# Fitting a Nanobody to a YlxR Domain

A surface that mixes oily and charged side chains poses a double problem: a binder must shield the nonpolar groups from water while leaving the polar ones with partners. On this YlxR domain-containing protein, the site combines aromatic and aliphatic residues with several arginines. All structures and binding effects described here are computed, not measured.

Target: MIDCNPTIVRFCVACRQLINRCRLLRVTRDYEYGIVIEKGVGRSAYICSHHVCIIEAYHKKRLQRALHCQVADTTYAALEQRLQCNGCRR

Starting nanobody: QVQLQESGGGLVQPGGSLRLSCAASGLTSDDYALGWFRQAPGKEREFVAMILLFNGQTDYADSVKGRFTISRDNGKNTVYLQMDSLKPEDTAVYYCAAASLDAGEFDYPSEYDSWGQGTQVTVSS

Predicted structure:
């Protein structure tokens, strides 16, 4: 169970709104491990944890723009997998 | 190049009010966040409030919620900070800042690319 602070908001790069952090997935450009989801240290971007925003981000390259780097299709697939398999592990 | 000019600072008694203004120029679109930060002597800059220009959404530091209101002039790139119920701990230099919308954490000063010169607010006890 992830404890979340209901007062923290972040910007969803897909729908371009301030959204409660609890409803977002964080994608980070980690200097050592590359692009990682919900972990790592470095420049981060946020996307709502639902299909519509992940698809929008994929088509519009929102993560690439926010993280200033290439983002593989497998990253977007991993984001989708987290929605379908709530609590599924690595 | 984005340029920011603050005004409206001054001396006020505890419980009083002030309204700060930030005039922005050089904005090429509405794809910016504008924020207010403050810095007391010997402390680091801290987040006060921010507004997304294109949709008007706002966020506030917990220490100012219910007392401060950020707003914008619809026809101009001017942002206001209405400060009510001022306390001595609100004494600081207040800075306006602008960030492009490729960042996601607008409560951190490092996310902002452009800064004003600051305006002094003093709340005398």

Numbering runs sequentially along each chain and follows no antibody scheme. Residues belong to the binder unless identified as the target's. Each step alters the parent sequence, the best design up to that point.

## Step 1: p.Phe106Val

Phe106, in the CDR3 loop, rests against target Phe11. The valine variant is predicted to bind far less tightly than the parent sequence. It yields no reliable model of the complex, perhaps because valine cannot replace the ring's broad contact.

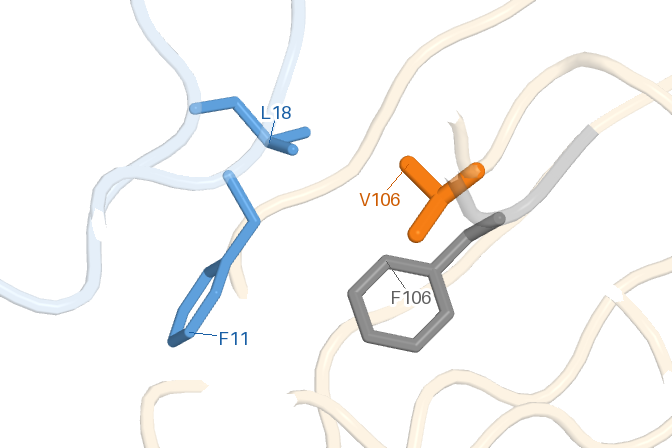
The p.Phe106Val change near target Phe11 and Leu18, with the old side chain gray, the new one orange and target residues blue. The close-ups each come from a single predicted structure, whose polar contacts are dashed; the description keeps to bonds found in a majority of the models.

## Step 2: p.Gly104Val/p.Phe106Leu

In CDR3, Gly104 forms a backbone-to-backbone hydrogen bond with target Phe11, the residue Phe106 also meets. In silico, the pair looks like a downgrade. The bond disappears, and both new side chains only graze the target. Either change could be responsible.

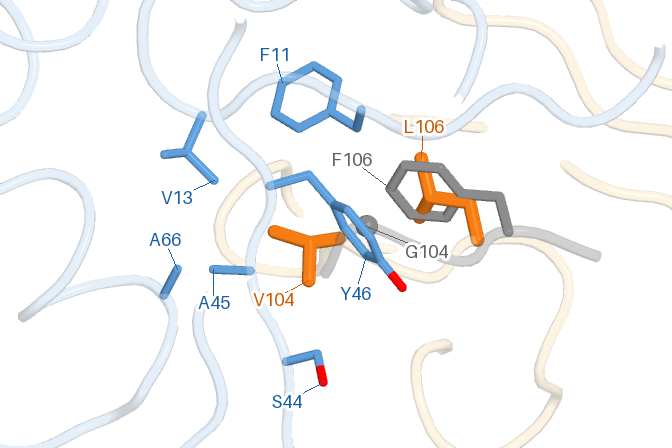
The p.Gly104Val/p.Phe106Leu changes with target Phe11, Val13, Ser44, Ala45, Tyr46 and Ala66.

## Step 3: p.Glu105Tyr

Glu105 of CDR3 forms a salt bridge with target Arg10 and a hydrogen bond with target Tyr46. Given tyrosine, the variant is expected to fall short of the parent. The ring contacts both residues and hydrogen-bonds to target Ser44, but this apparently does not repay the lost charge pairing.

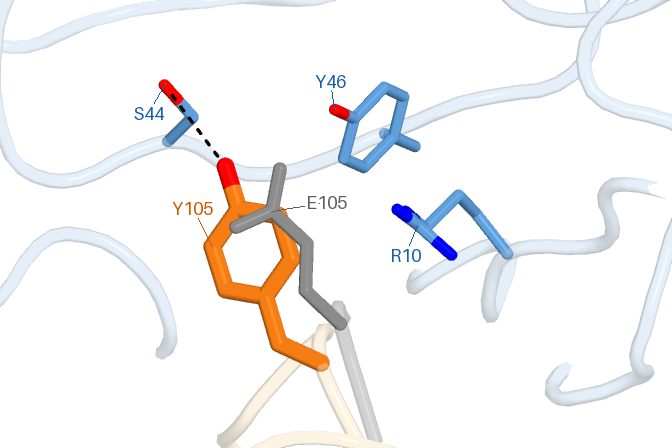
The p.Glu105Tyr change with target Arg10, Ser44 and Tyr46.

## Step 4: p.Gln57Asp/p.Thr58Ala

In CDR2, Gln57 lies against target Gln17 and Leu18 and hydrogen-bonds to the latter's backbone, while Thr58 brushes that leucine. The variant is predicted to bind about as tightly as the parent, which is retained. Asp57 loses the glutamine contact but preserves the bond and leucine packing. Opposing effects of the two changes could also cancel.

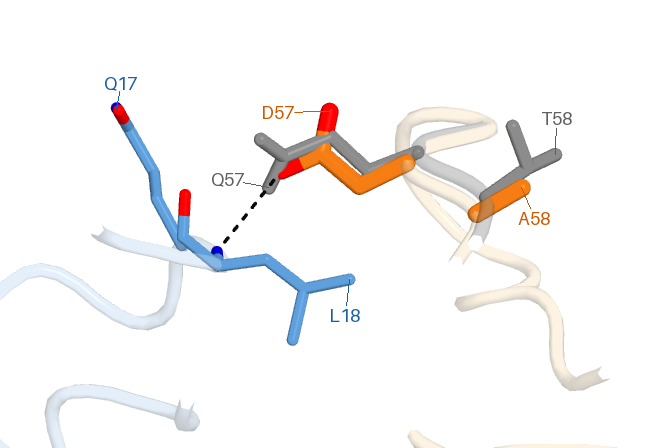
The p.Gln57Asp/p.Thr58Ala changes beside target Gln17 and Leu18.

## Step 5: p.Asp102Gln

Asp102 of CDR3 lightly touches target Arg43, Arg65, Ala66 and His68. Computationally, the change looks like a wash and is not adopted. Glutamine makes similarly faint contacts, adding target Val13, so the charge seems to contribute little in this arrangement.

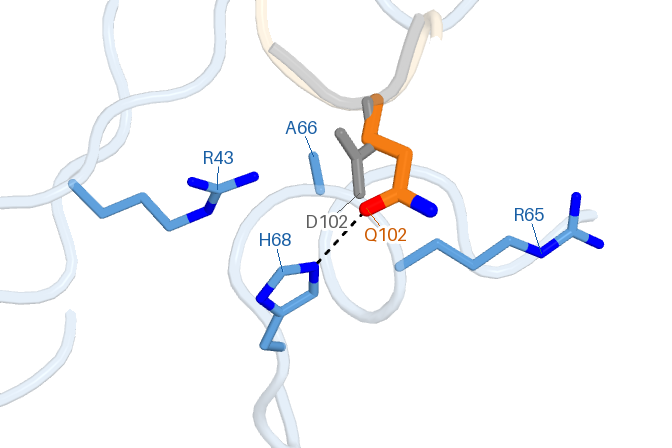
The p.Asp102Gln change among target Arg43, Arg65, Ala66 and His68.

## Step 6: p.Asn55Gln/p.Phe106Ala

Asn55 of CDR2 skims target Arg16 and Gln17, while Phe106 covers target Phe11. The variant is expected to fall far short of the parent. No dependable binding arrangement emerges. Loss of the ring is a plausible cause, as in step 1, although the position 55 change may contribute.

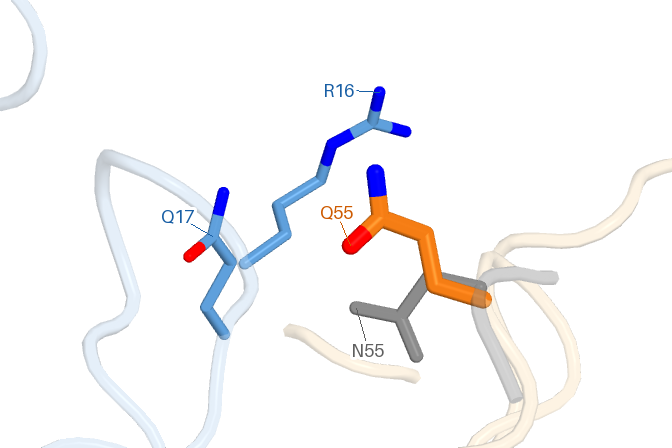
The p.Asn55Gln change near target Arg16 and Gln17.

## Step 7: p.Gln57Trp

Gln57 supplies packing and a hydrogen bond along the target strand carrying Gln17 and Leu18. With tryptophan, predicted binding is far weaker than the parent's. The complex cannot be modelled with confidence; the rigid indole may be too bulky here.

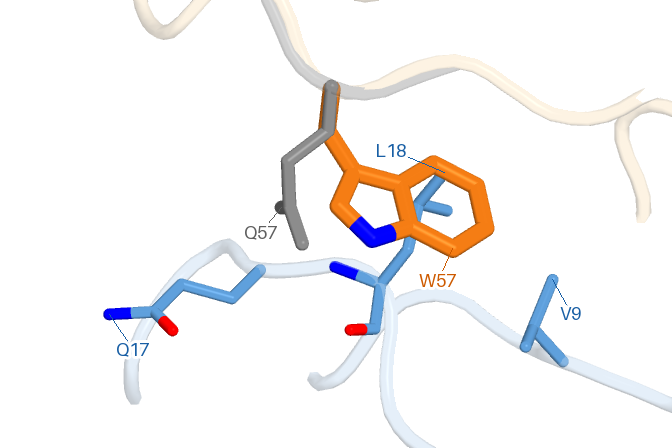
The p.Gln57Trp variant overlaid on the earlier design's pose, with target Val9, Gln17 and Leu18.

## Step 8: p.Leu34Ile/p.Ser110Glu

Neither Leu34 in CDR1 nor Ser110 in CDR3 makes steady contact with the target. In silico, the pair looks like a major upgrade, and it becomes the parent sequence.

The new residues also lack steady contacts, yet the interface shifts. Asp102 gains a salt bridge with target Arg16 and packs against target Arg65. Glu105 trades its hydrogen bond with target Tyr46 for one with the backbone of target Ser44. Salt bridges from Asp31 to target Arg16 and from Asp107 to target Arg10 are lost. An indirect effect on loop shape is plausible, but neither change can be credited alone.

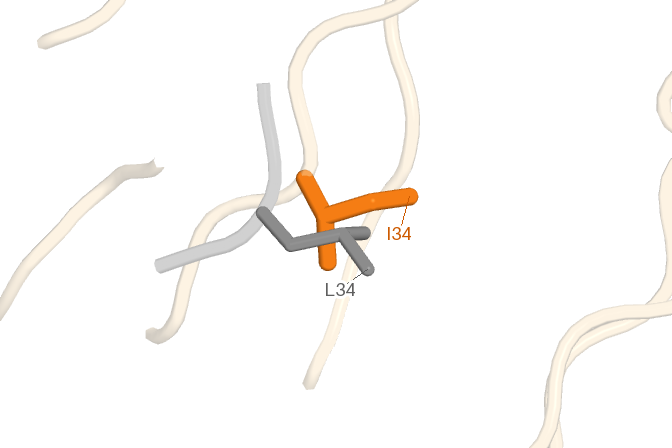
The p.Leu34Ile change, with no target residue near enough to draw.

## Step 9: p.Gln57Ile

Gln57 still meets target Leu18 through packing and a hydrogen bond to its backbone. Given isoleucine, the variant is expected to trail the parent by a wide margin. No reliable complex results. Isoleucine branches at its beta carbon, next to the main chain, and that shape may fit poorly.

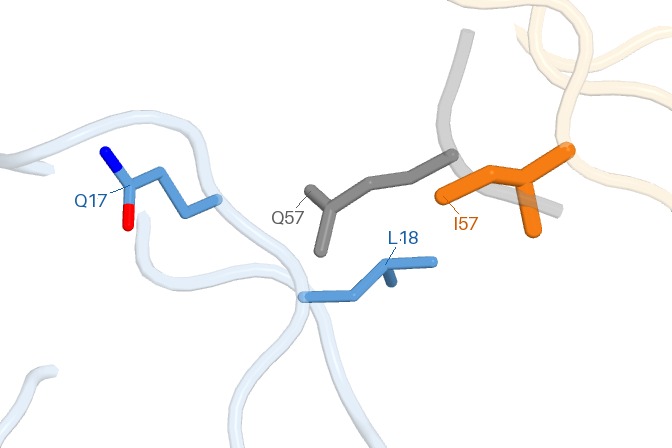
The p.Gln57Ile change beside target Gln17 and Leu18.

## Step 10: p.Thr58Ala

Thr58 has only a glancing contact with target Leu18. The alanine variant is predicted to bind more tightly than the parent and replaces it. Alanine's contact is equally faint, so the contacts do not explain the gain. The same change appeared in step 4, but with a second change and a different parent.

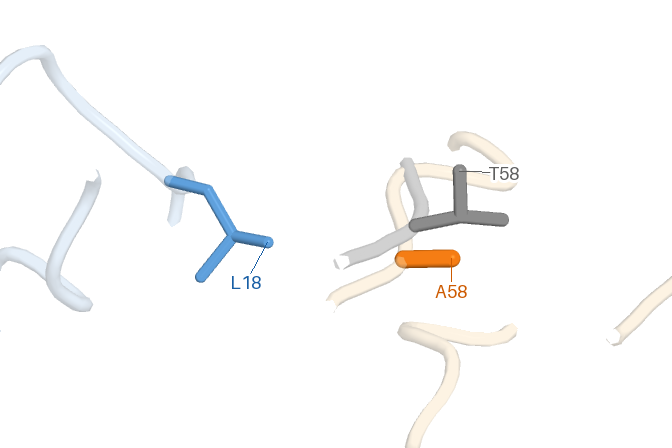
The p.Thr58Ala change near target Leu18.

## Step 11: p.Phe106Tyr

Phe106 presents a nonpolar ring to target Phe11. Computationally, adding a hydroxyl looks like a severe downgrade. Tyrosine keeps the ring contact, but Leu101 and Asp102 lose their interactions with target Arg16, while some starting contacts return, including Asp31's salt bridge to that arginine. Accommodating the hydroxyl may displace CDR3.

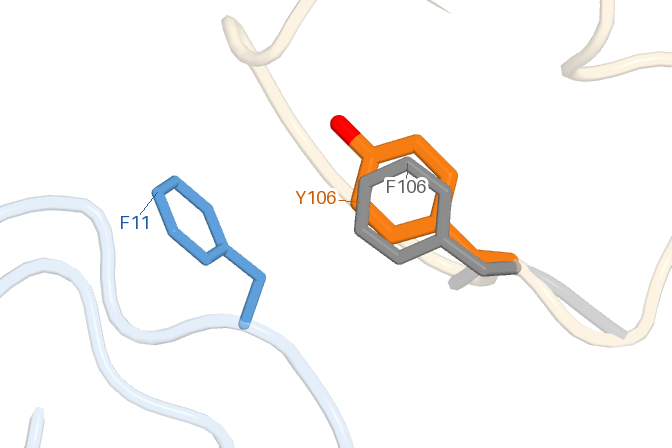
The p.Phe106Tyr change beside target Phe11, with the old binder overlaid on the new pose.

## Step 12: p.Phe54Tyr

Phe54 of CDR2 lies against target Arg16. Given tyrosine, the variant is expected to surpass the parent, and the change is carried forward. Tyr54 keeps the packing and adds a hydrogen bond to the arginine's backbone. Here the extra hydroxyl appears to find a partner, which probably explains the gain.

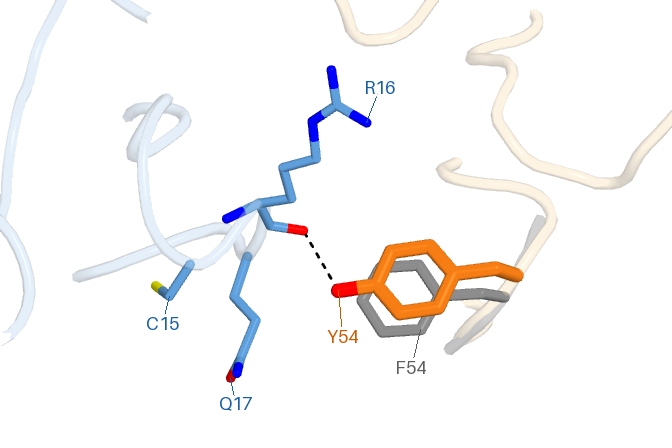
The p.Phe54Tyr change with target Cys15, Arg16 and Gln17.

## Step 13: p.Leu101Glu

Leu101 of CDR3 packs against target Phe11 and Arg16, and its backbone hydrogen-bonds to that arginine. The glutamate variant is predicted to bind far less tightly than the parent. It keeps the bond and gains a salt bridge with target Arg65, but loses the packing, while Asp102 loses its bridge to target Arg16. A new charge pair seems a poor substitute for nonpolar contact here.

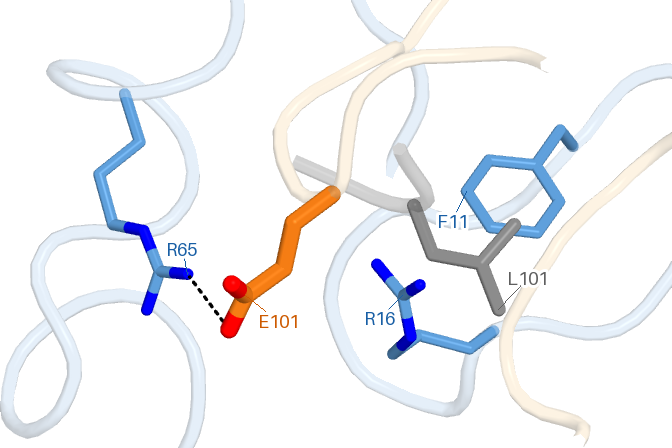
The p.Leu101Glu change among target Phe11, Arg16 and Arg65.

## Step 14: p.Gly104Val

In the current parent, Gly104 only brushes target Phe11, Val13, Ser44 and Ala66. In silico, valine looks like a large downgrade. It presses against target Ala66, and neighboring Glu105 loses its hydrogen bond and packing with target Ser44. Glycine's small size or flexibility probably lets the loop settle close to the surface.

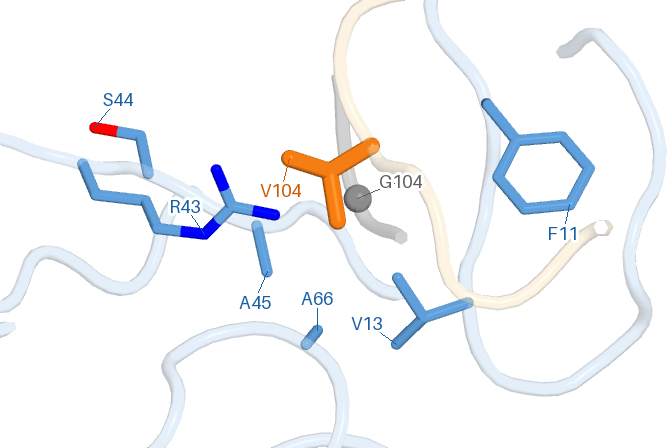
The p.Gly104Val change with target Phe11, Val13, Arg43, Ser44, Ala45 and Ala66.

## Step 15: p.Gln57Met

Gln57 contacts target Gln17 and Leu18 and hydrogen-bonds to the leucine's backbone. Given methionine, the variant is expected to roughly equal the parent, which stays in place. Met57 keeps both packing contacts without the bond, although Leu52 loses touch with target Gln17. Since methionine is tolerated and isoleucine and tryptophan are not, shape seems to matter more than hydrogen bonding.

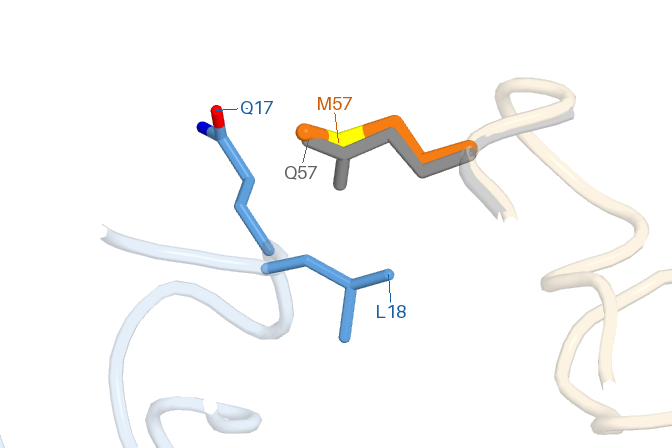
The p.Gln57Met change beside target Gln17 and Leu18.

## Step 16: p.Leu101Ala

The Leu101 side chain spans target Phe11 and Arg16. With alanine, predicted binding is far weaker than the parent's. The backbone hydrogen bond survives and Asp31 regains its salt bridge with target Arg16, but the leucine's packing is gone. Glutamate loses the same packing, which points to a need for nonpolar bulk.

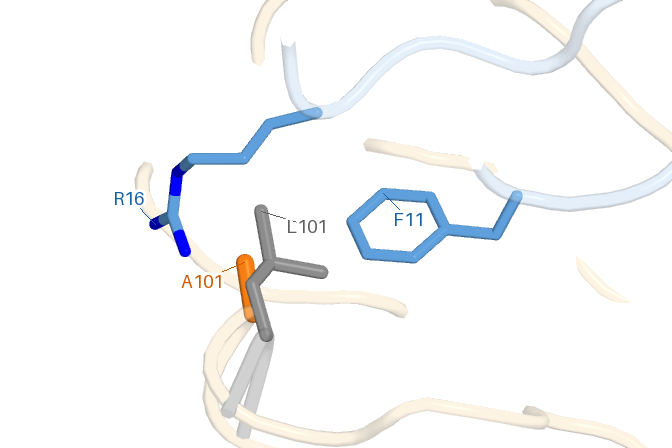
The p.Leu101Ala change near target Phe11 and Arg16.

## Step 17: p.Met50Arg/p.Leu52Ile

In CDR2, Met50 now grazes target Leu18, while Leu52 nestles against target Phe11, Gln17 and Leu18. Computationally, the pair looks like a steep downgrade. No trustworthy complex emerges. A positive charge beside the nonpolar patch, altered branching at position 52, or both could be responsible.

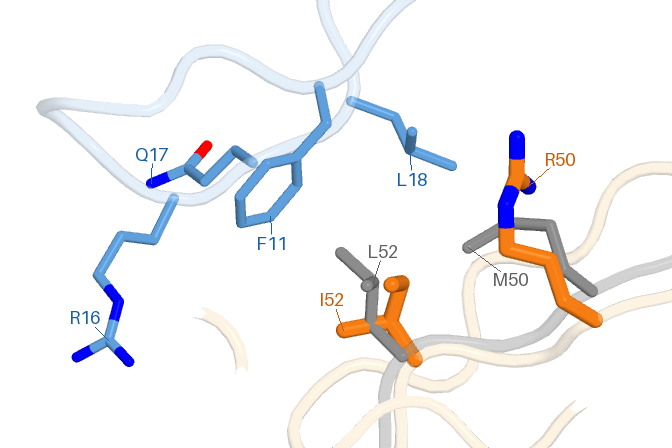
The p.Met50Arg/p.Leu52Ile changes with target Phe11, Arg16, Gln17 and Leu18.

## The p.Leu34Ile/p.Phe54Tyr/p.Thr58Ala/p.Ser110Glu design

The best design combines steps 8, 10 and 12. Its interface is modelled with confidence, and it is predicted to bind far more tightly than the starting nanobody.

Final sequence: QVQLQESGGGLVQPGGSLRLSCAASGLTSDDYAIGWFRQAPGKEREFVAMILLYNGQADYADSVKGRFTISRDNGKNTVYLQMDSLKPEDTAVYYCAAASLDAGEFDYPEEYDSWGQGTQVTVSS

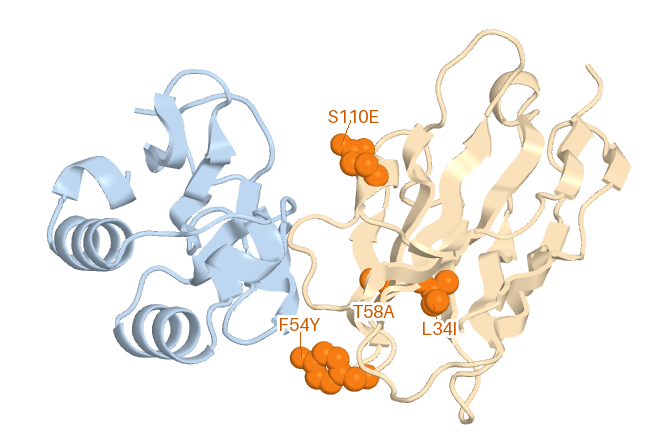
The final complex, with the target pale blue, the binder pale orange and side chains that differ from the start as orange spheres.

## What the target asks of a binder

The predictions favor close nonpolar packing around target Phe11, supplied by Leu52, Leu101 and Phe106. Phenylalanine outperforms every alternative tried at 106, and leucine outperforms both at 101. Glycine is preferred to valine at 104.

Along the target strand from Arg16 to Leu18, the models favor a hydrogen-bonding ring at 54 and a slender side chain, glutamine or methionine, at 57. Acidic residues complete the modelled interface: Asp102 pairs with target Arg16 and Arg65, Glu111 pairs with target Arg43, Glu105 meets target Ser44 and Tyr46, and Asp59 rests against target Val9. Ala58 and the Ile34/Glu110 pair are also favored, despite little or no direct contact.

The predictions argue against shrinking the nonpolar anchors or making them more polar, crowding position 104, and placing a bulky ring or beta-branched side chain at 57.